Nanobody recognition of an OmpH family protein

The target was an OmpH family outer membrane protein from Bacteriovoracales, or possibly one domain of it. The site lay on its helices, where hydrophobic side chains were interspersed with lysines, glutamates and glutamines.

Target sequence: MKNLLVIGLLFSSLTASAMNIGRVDVQKVLLTVKESKKIKDKLQKEIDKKQAELKKEEEALVKEKEKFEKQALVMNEKTKQQKGQELQKKFFGFQQKMQQYQGELAKMEQSAKGPILNKIKTVVEEVSKKKGLDWTYETSTTPILYINKVTDITEDVIKAYDNKHK

Starting nanobody: QVQLVESGGGLVQAGGSLRLSCAASRSVFRPYIMGWYRQAPGKQRELVADIDSGGNTNYADSVKGRFTIARDNAKNTAYLQMNSLKPEDTAVYYCNAVIFPSGFVDLWGQGTQVTVSS

The predicted pose of the binder on its target:
Amino acid sequence: MKNLLVIGLLFSSLTASAMNIGRVDVQKVLLTVKESKKIKDKLQKEIDKKQAELKKEEEALVKEKEKFEKQALVMNEKTKQQKGQELQKKFFGFQQKMQQYQGELAKMEQSAKGPILNKIKTVVEEVSKKKGLDWTYETSTTPILYINKVTDITEDVIKAYDNKHK
Amino acid sequence: QVQLVESGGGLVQAGGSLRLSCAASRSVFRPYIMGWYRQAPGKQRELVADIDSGGNTNYADSVKGRFTIARDNAKNTAYLQMNSLKPEDTAVYYCNAVIFPSGFVDLWGQGTQVTVSS
């Protein structure tokens, strides 16, 4: 009667699957894609148009002020006060128009940004899946002090965006 | 068209001071952010300081306590006071203006050389 003791040491190698982590600079994508360059050019044209209009109005008001200052030397006090107040009203109205135009241009810019950001989100997801990434973070909003391995997909996202969105 | 006009660069000894100015010439619109970037030879351009229209400031760690940014909204002008200058502050300094909050439209100056000798 032989007792054979076979001690089988099964070393299962613990293979930890490393998480595949990506990063993307969304601001760089936003400013670099061809669609954003077209929108920037359109916005620049609107800015130039409104600025030219406001500049012409400013120049006209400055000339009116200079004329008033010369004529005030020979005006009675009642006339000087009335015309001075009328001029002051015109400058206030111009200032209000500047603020209105600045608000309109800011809204145009913001309205253009949102749709592009939504498209970038979709392209980031698609590029991340194609590269087998488990998690992709945005560089400017995620203060990571150290990460051993990360895939930067910023340029891939720019290229994929431009292919997909002209 | 709005352009940025920079001034105030030059040569200064270590420990000295310079004041940079940047004007958004002919702009009727107030820039949302004005700021300064610098680029040393062989290095990437880096933020030095910026300031929003409400006066809120942001500084690079390398210049905190030595540099002060300010702006005059009536003149659309930003100023960078640079004290206790070091040779490593030697760079071309660029003014930048972000016109509206979304950041699509910005302007850059031509740059001004700052040289700090030891």

All structures and binding outcomes described here were computed, and none was measured. Residues were numbered sequentially along each chain, without an antibody numbering scheme. Each design was made from the baseline, the best nanobody up to that point, and compared with it.

1. S102N+F104Y altered CDR3. Ser102 had hydrogen-bonded to target Glu109, Gln110 and Lys113, while Phe104 lay in a hydrophobic patch around target Leu30, Ile39 and Leu43. Engineered into the baseline, the pair was predicted to leave binding about the same, and it was not kept. Asn102 bonded to the same partners and Tyr104 covered much of the same patch, suggesting a conservative exchange.

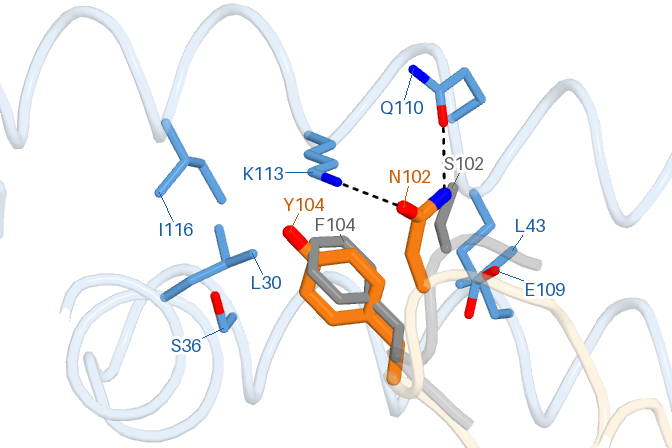
S102N+F104Y beside target Leu30, Leu43, Glu109 and Lys113, with old side chains gray, new ones orange and target residues blue. The close-ups each come from a single predicted structure, whose polar contacts are dashed; the text follows the consensus of the predictions, so the two can differ.

2. G103F+F104Y changed that same Phe104 and its neighbor Gly103, which had offered only a backbone hydrogen bond to target Glu109. So edited, the nanobody was predicted to bind more strongly, and it became the baseline. It settled into a different position, with Phe103 against target Leu30, Ser36, Ile39, Glu109, Ala112, Lys113 and Ile116. Tyr104 left the patch and bonded through its backbone to target Lys40, while binder Arg26 gained a salt bridge to target Glu58. The patch may have been better filled from position 103.

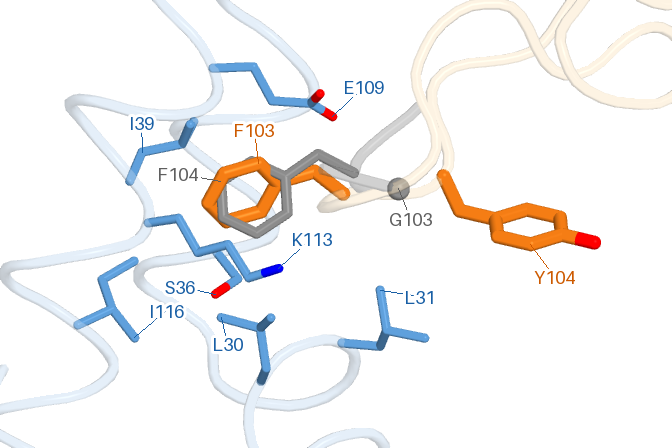
G103F+F104Y near target Leu30, Ile39, Glu109 and Ile116.

3. R26Y+G54N replaced Arg26 in CDR1, the partner of target Glu58, and Gly54 in CDR2, which had no lasting target contact. The mutations were expected to weaken binding and were dropped. Tyr26 rested against target Lys55, Asn54 stayed clear, and binder Ser27 lost its contacts. Loss of the charge pair may have contributed.

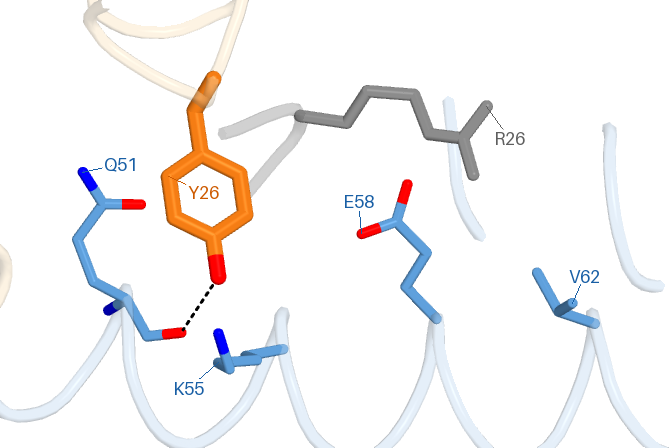
R26Y near target Gln51, Lys55 and Glu58.

4. R26Y+P101H+V105L combined the same arginine replacement with changes to Pro101, at the fringe of the interface, and Val105, which sat against target Leu43, Gln44 and Ile47. Introduced into the baseline, they greatly loosened predicted binding and were discarded. The salt bridge disappeared, His101 remained peripheral, and Leu105 met target Lys40 instead. Lost hydrophobic contact and a less constrained loop were both plausible causes.

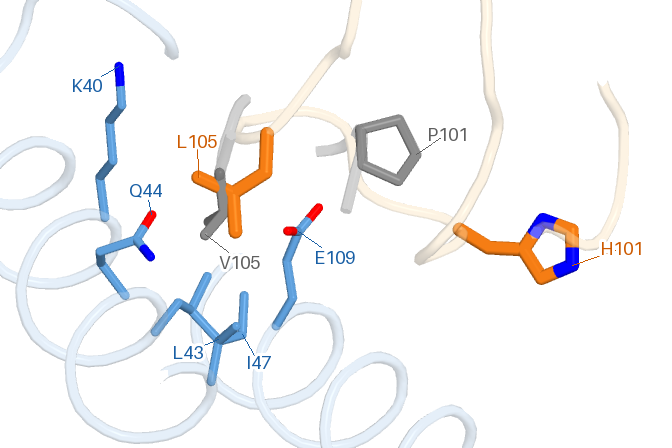
V105L+P101H near target Lys40, Leu43, Ile47 and Glu109.

5. S27P+S102D+F103R replaced Ser27, which adjoined target Leu54 and Lys55, the hydrogen-bonding Ser102, and Phe103 in the hydrophobic patch. With these changes the nanobody was predicted to bind far less strongly, and the baseline stood. No reliable bound arrangement emerged, so explanations were speculative. Arginine would bring charge into a nonpolar patch, and aspartate might repel target Glu109.

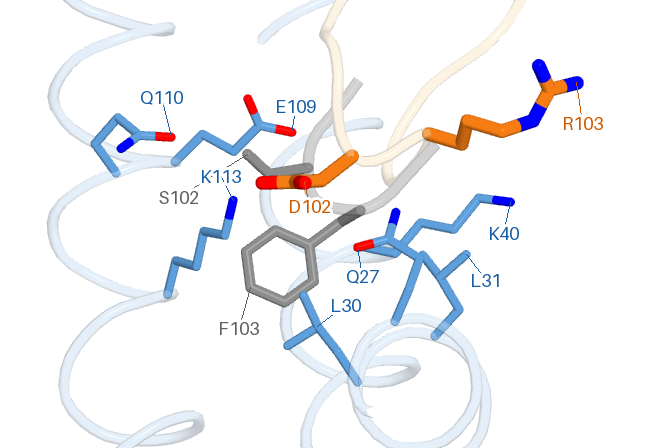
F103R+S102D, superimposed on the baseline complex, near target Leu30, Glu109 and Lys113.

6. P101L+F103Q exchanged the peripheral proline and the ring lying against target Leu30, Ile39 and Ile116. The pair was expected to weaken binding severely and was not retained. The nanobody moved, Leu101 made little contact, and Gln103 hydrogen-bonded to target Gln27 and Lys113. Such polar bonds compete with water and probably could not replace the burial of a ring.

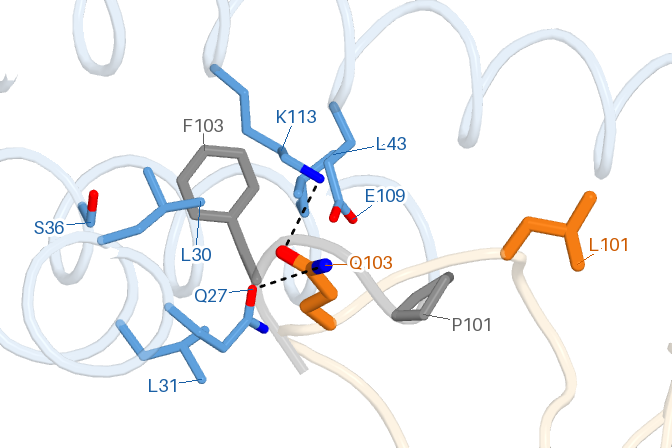
F103Q+P101L near target Gln27, Leu30, Glu109 and Lys113.

7. V28I+F29L altered CDR1. Val28 had touched target Gln51, and Phe29 had nestled among target Ile47, Lys50, Gln51, Leu54, Met98, Tyr101, Gln102 and Leu105. Built into the baseline, the pair sharply loosened predicted binding and was set aside. Ile28 still met Gln51, but Leu29 reached only target Ile47, Gln102 and Leu105. Hydrophobicity apparently did not suffice without the breadth of a ring.

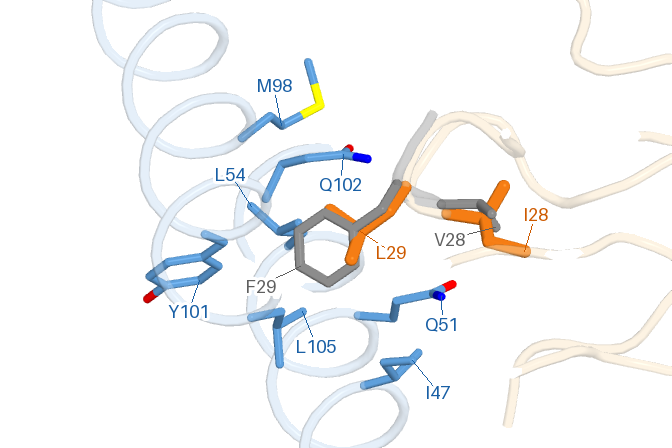
F29L+V28I near target Ile47, Gln51, Tyr101 and Leu105.

8. R26P+S27E+R30N replaced the salt-bridging Arg26, Ser27 beside target Leu54 and Lys55, and Arg30, whose backbone bonded to target Gln102. Carrying all three, the nanobody was predicted to bind much less strongly, and the baseline remained. Pro26 disengaged, Glu27 and Asn30 only grazed the target, and binder Phe29 lost its backbone bond to target Gln51. The loop as a whole seemed less well seated.

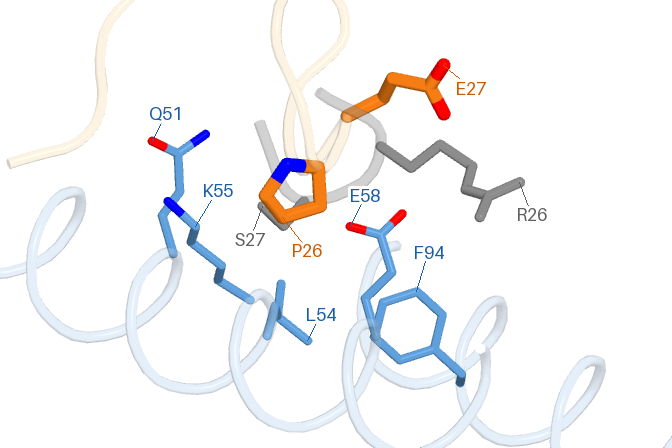
S27E+R26P near target Leu54, Lys55 and Glu58, with the baseline nanobody superimposed on the new complex.

9. F29D+S102A exchanged the CDR1 ring lying between target Leu54 and Leu105, and the serine bonded to target Gln110. The mutations were expected to weaken binding greatly and were dropped. Asp29 contacted only target Gln102, whereas Ala102 lost the Gln110 bond but kept the serine's other contacts. A small carboxylate in a largely nonpolar pocket was the likelier liability.

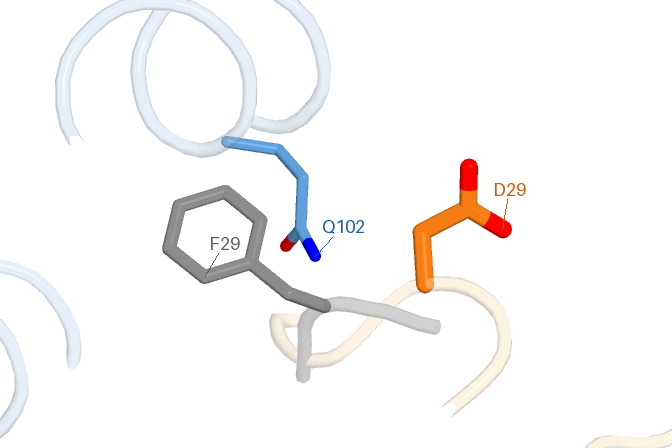
F29D beside target Gln102, with the baseline nanobody superimposed on the new complex.

10. F103H+Y104M+D106R changed Phe103 in its hydrophobic patch, Tyr104, whose backbone bonded to target Lys40, and Asp106, which only brushed that lysine and target Gln44. Engineered into the baseline, they greatly loosened predicted binding and were not kept. The nanobody was displaced, His103 made only glancing contacts, Met104 lay against target Glu109 and Lys113, and Arg106 found no partner. The smaller, more polar histidine ring probably suited the patch poorly.

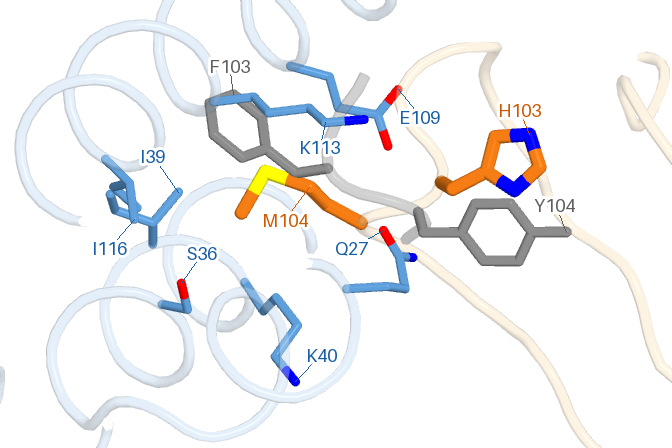
F103H+Y104M near target Ile39, Lys40, Glu109 and Lys113, with the baseline nanobody superimposed on the new complex.

11. S102N+Y104M+V105I altered Ser102 beside target Glu109 and Gln110, Tyr104 at target Lys40, and Val105 against target Leu43, Gln44 and Ile47. So edited, the nanobody was predicted to bind more strongly, and it became the baseline. Asn102 hydrogen-bonded to target Glu109, Gln110 and Lys113, plausibly because an amide both donates and accepts. Met104 added contact with target Leu31, and Ile105 spanned Lys40, Leu43 and Ile47. No single mutation could be credited. Binder Arg26 traded its salt bridge for a backbone bond to target Gln51, so the charge pair appeared dispensable.

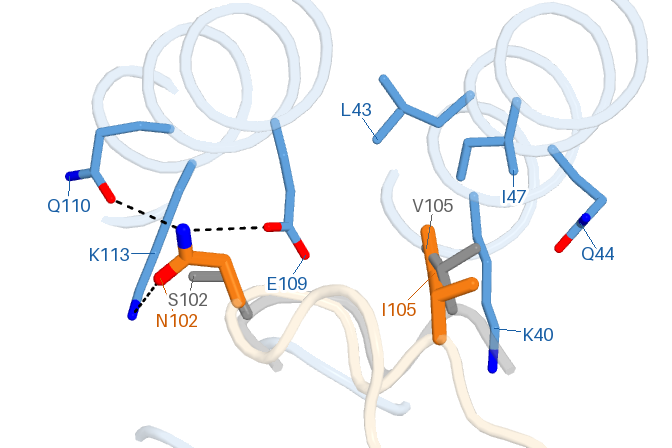
S102N+V105I near target Leu43, Ile47, Glu109, Gln110 and Lys113.

12. N102S+M104L replaced that hydrogen-bonding asparagine and the methionine touching target Leu31 and Lys40. The pair was expected to weaken binding markedly and was discarded. Ser102 held only target Glu109, and Leu104 kept Leu31 but lost the backbone bond to Lys40. The lost bonds probably mattered, although serine had served in earlier baselines and the contacts did not fully explain so large a drop.

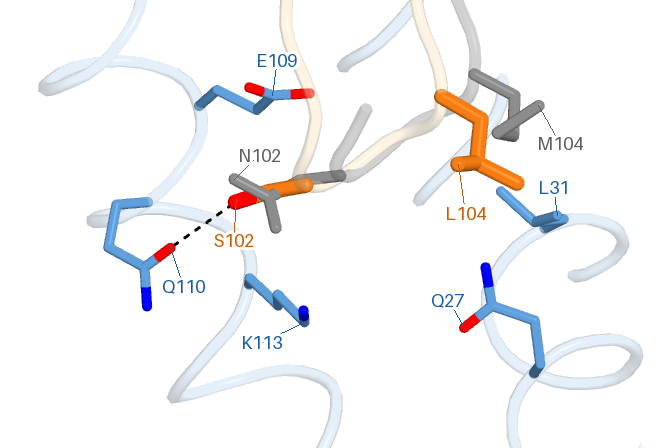
N102S+M104L near target Leu31, Glu109, Gln110 and Lys113.

13. R26Y+F29S changed Arg26, now bonded to target Gln51, and Phe29, set among target Leu54, Tyr101 and Leu105. Introduced into the baseline, the pair sharply loosened predicted binding and was dropped. Tyr26 lay along target Leu54, Lys55 and Glu58, but Ser29 scarcely reached the target, and binder Val28 and Arg30 lost contacts. The vacated pocket probably outweighed anything the tyrosine added.

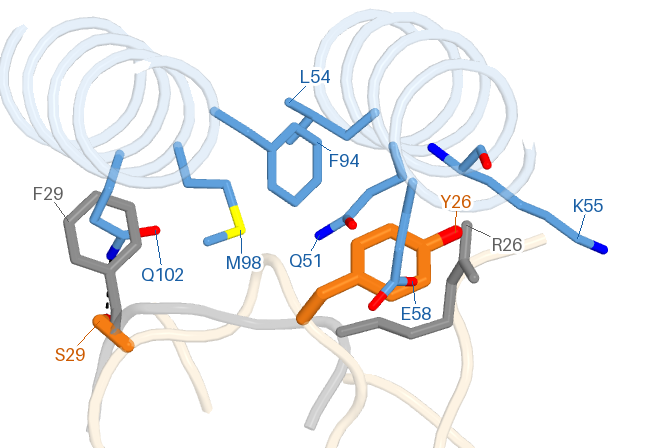
F29S+R26Y near target Leu54, Lys55, Glu58 and Gln102, with the baseline nanobody superimposed on the new complex.

14. V28F+F100L replaced Val28, which touched target Gln51, Leu54 and Lys55, and Phe100 in CDR3, which touched target Ile47, Gln102, Leu105 and Ala106. With both changes the nanobody was predicted to bind more strongly, and it became the baseline. Phe28 kept the valine's partners, extended to target Glu58, Phe94 and Met98, and formed a backbone bond to Gln51. Leu100 lay against target Leu43, Ile47, Leu105 and Glu109. The added hydrophobic burial in CDR1 was a plausible cause, though it was not isolated.

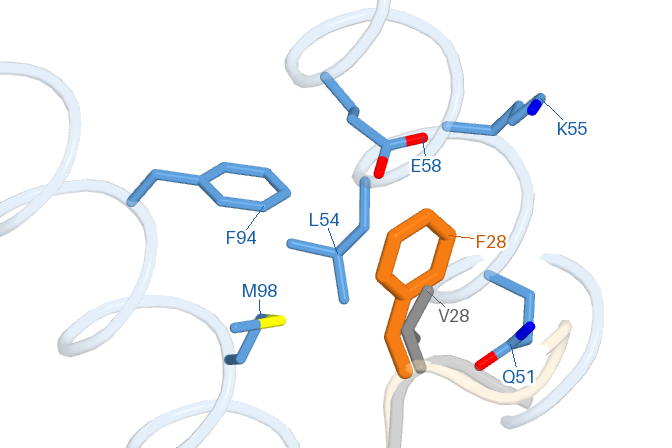
V28F near target Gln51, Leu54, Phe94 and Met98.

15. F28Y+F29Y added a hydroxyl to each CDR1 ring, the first adjoining target Phe94 and Met98, the second target Leu54 and Tyr101. The pair was expected to weaken binding and was not retained. Tyr28 kept its packing and hydrogen-bonded to target Glu58. Tyr29 bonded to the target backbone at Ile47 and Gln51 but lost Lys50, Leu54 and Tyr101. The new bonds apparently did not repay the altered fit and the cost of stripping water from the hydroxyls.

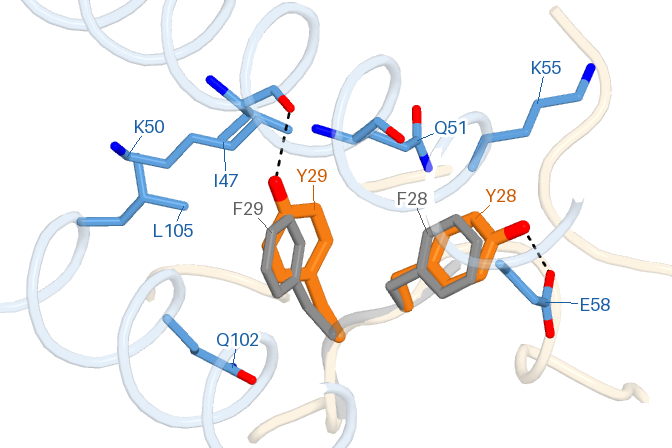
F28Y+F29Y near target Ile47, Gln51, Glu58 and Leu105.

16. F29H+F103M replaced the phenylalanines lying against target Leu54 and Leu105 in one case and target Leu30 and Ile116 in the other. Built into the baseline, the mutations greatly loosened predicted binding and were set aside. His29 contacted only target Gln102, and Met103 kept target Ser36, Ile39 and Glu109 but no longer reached Leu30, Ala112, Lys113 or Ile116. Neither seemed able to substitute for a broad nonpolar ring.

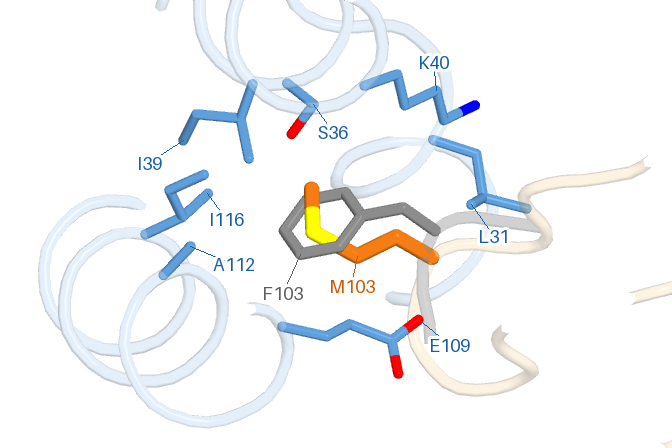
F103M near target Ser36, Ile39, Glu109 and Ile116.

17. F28V+P101S changed Phe28, which stretched from target Gln51 to Phe94, and Pro101, which only skimmed target Glu109. So edited, the nanobody was predicted to bind less strongly, and the baseline stood. Val28 retained only target Gln51 and Leu54, while Ser101 stayed peripheral. This supported a role for the larger side chain at 28, although losing proline might also have relaxed CDR3.

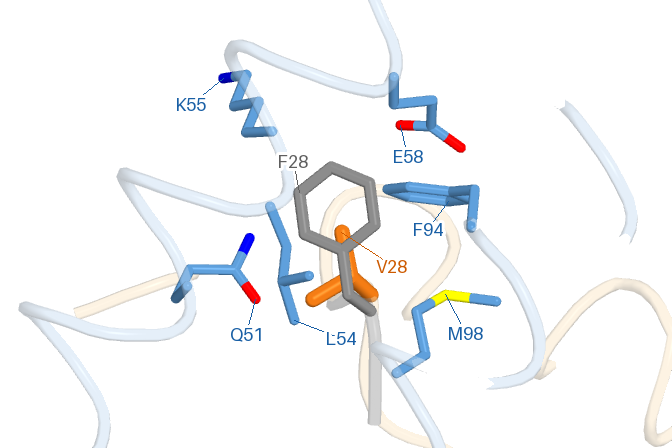
F28V near target Leu54, Glu58, Phe94 and Met98.

18. F29N+R30Y replaced Phe29 in its pocket and Arg30, whose backbone bonded to target Gln102. The pair was expected to weaken binding severely and was dropped. The nanobody repositioned, Asn29 made no lasting contact, Tyr30 only grazed Gln102, and binder Arg26 and Phe28 lost their hold on target Gln51. Phe29 had probably helped to seat the whole loop.

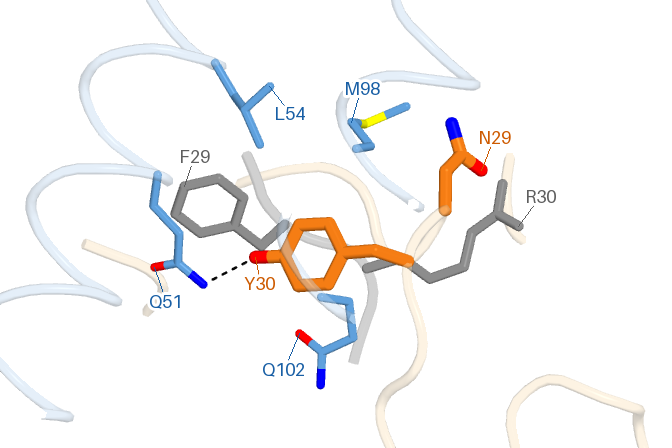
F29N+R30Y near target Gln51, Leu54, Met98 and Gln102, with the baseline nanobody superimposed on the new complex.

Design 14 was the best overall, carrying V28F+F100L+S102N+G103F+F104M+V105I relative to the start. Its interface was modelled with confidence, and its predicted binding was far stronger than that of the starting nanobody.

Final nanobody: QVQLVESGGGLVQAGGSLRLSCAASRSFFRPYIMGWYRQAPGKQRELVADIDSGGNTNYADSVKGRFTIARDNAKNTAYLQMNSLKPEDTAVYYCNAVILPNFMIDLWGQGTQVTVSS

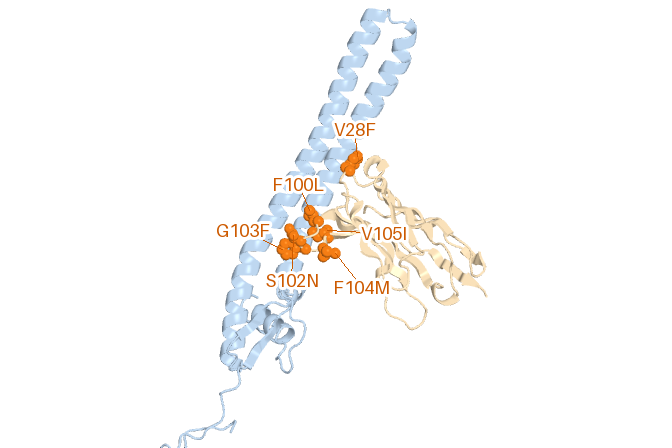
The final complex, with the target pale blue, the nanobody pale orange and side chains differing from the start as orange spheres.

The predictions favored phenylalanine at three binder positions: 29, among target Leu54, Tyr101 and Leu105; 103, against target Leu30, Ile39 and Ile116; and 28, reaching target Phe94 and Met98. Around these rings they favored aliphatic side chains, with Leu100 and Ile105 near target Leu43 and Met104 at target Leu31. The polar edge formed by target Glu109, Gln110 and Lys113 suited a neutral amide at binder position 102. Backbone bonds to target Gln51, Gln102 and Glu109 completed the interface.

The predictions argued chiefly against smaller, polar or charged replacements for binder Phe29 and Phe103. Even leucine at 29, methionine at 103 and tyrosines at 28 and 29 came with weaker predicted binding, as did every design that replaced Arg26 or Pro101. Because mutations always came in groups, these preferences remained inferences, but they consistently favored keeping the hydrophobic patches filled over trading that contact for hydrogen bonds.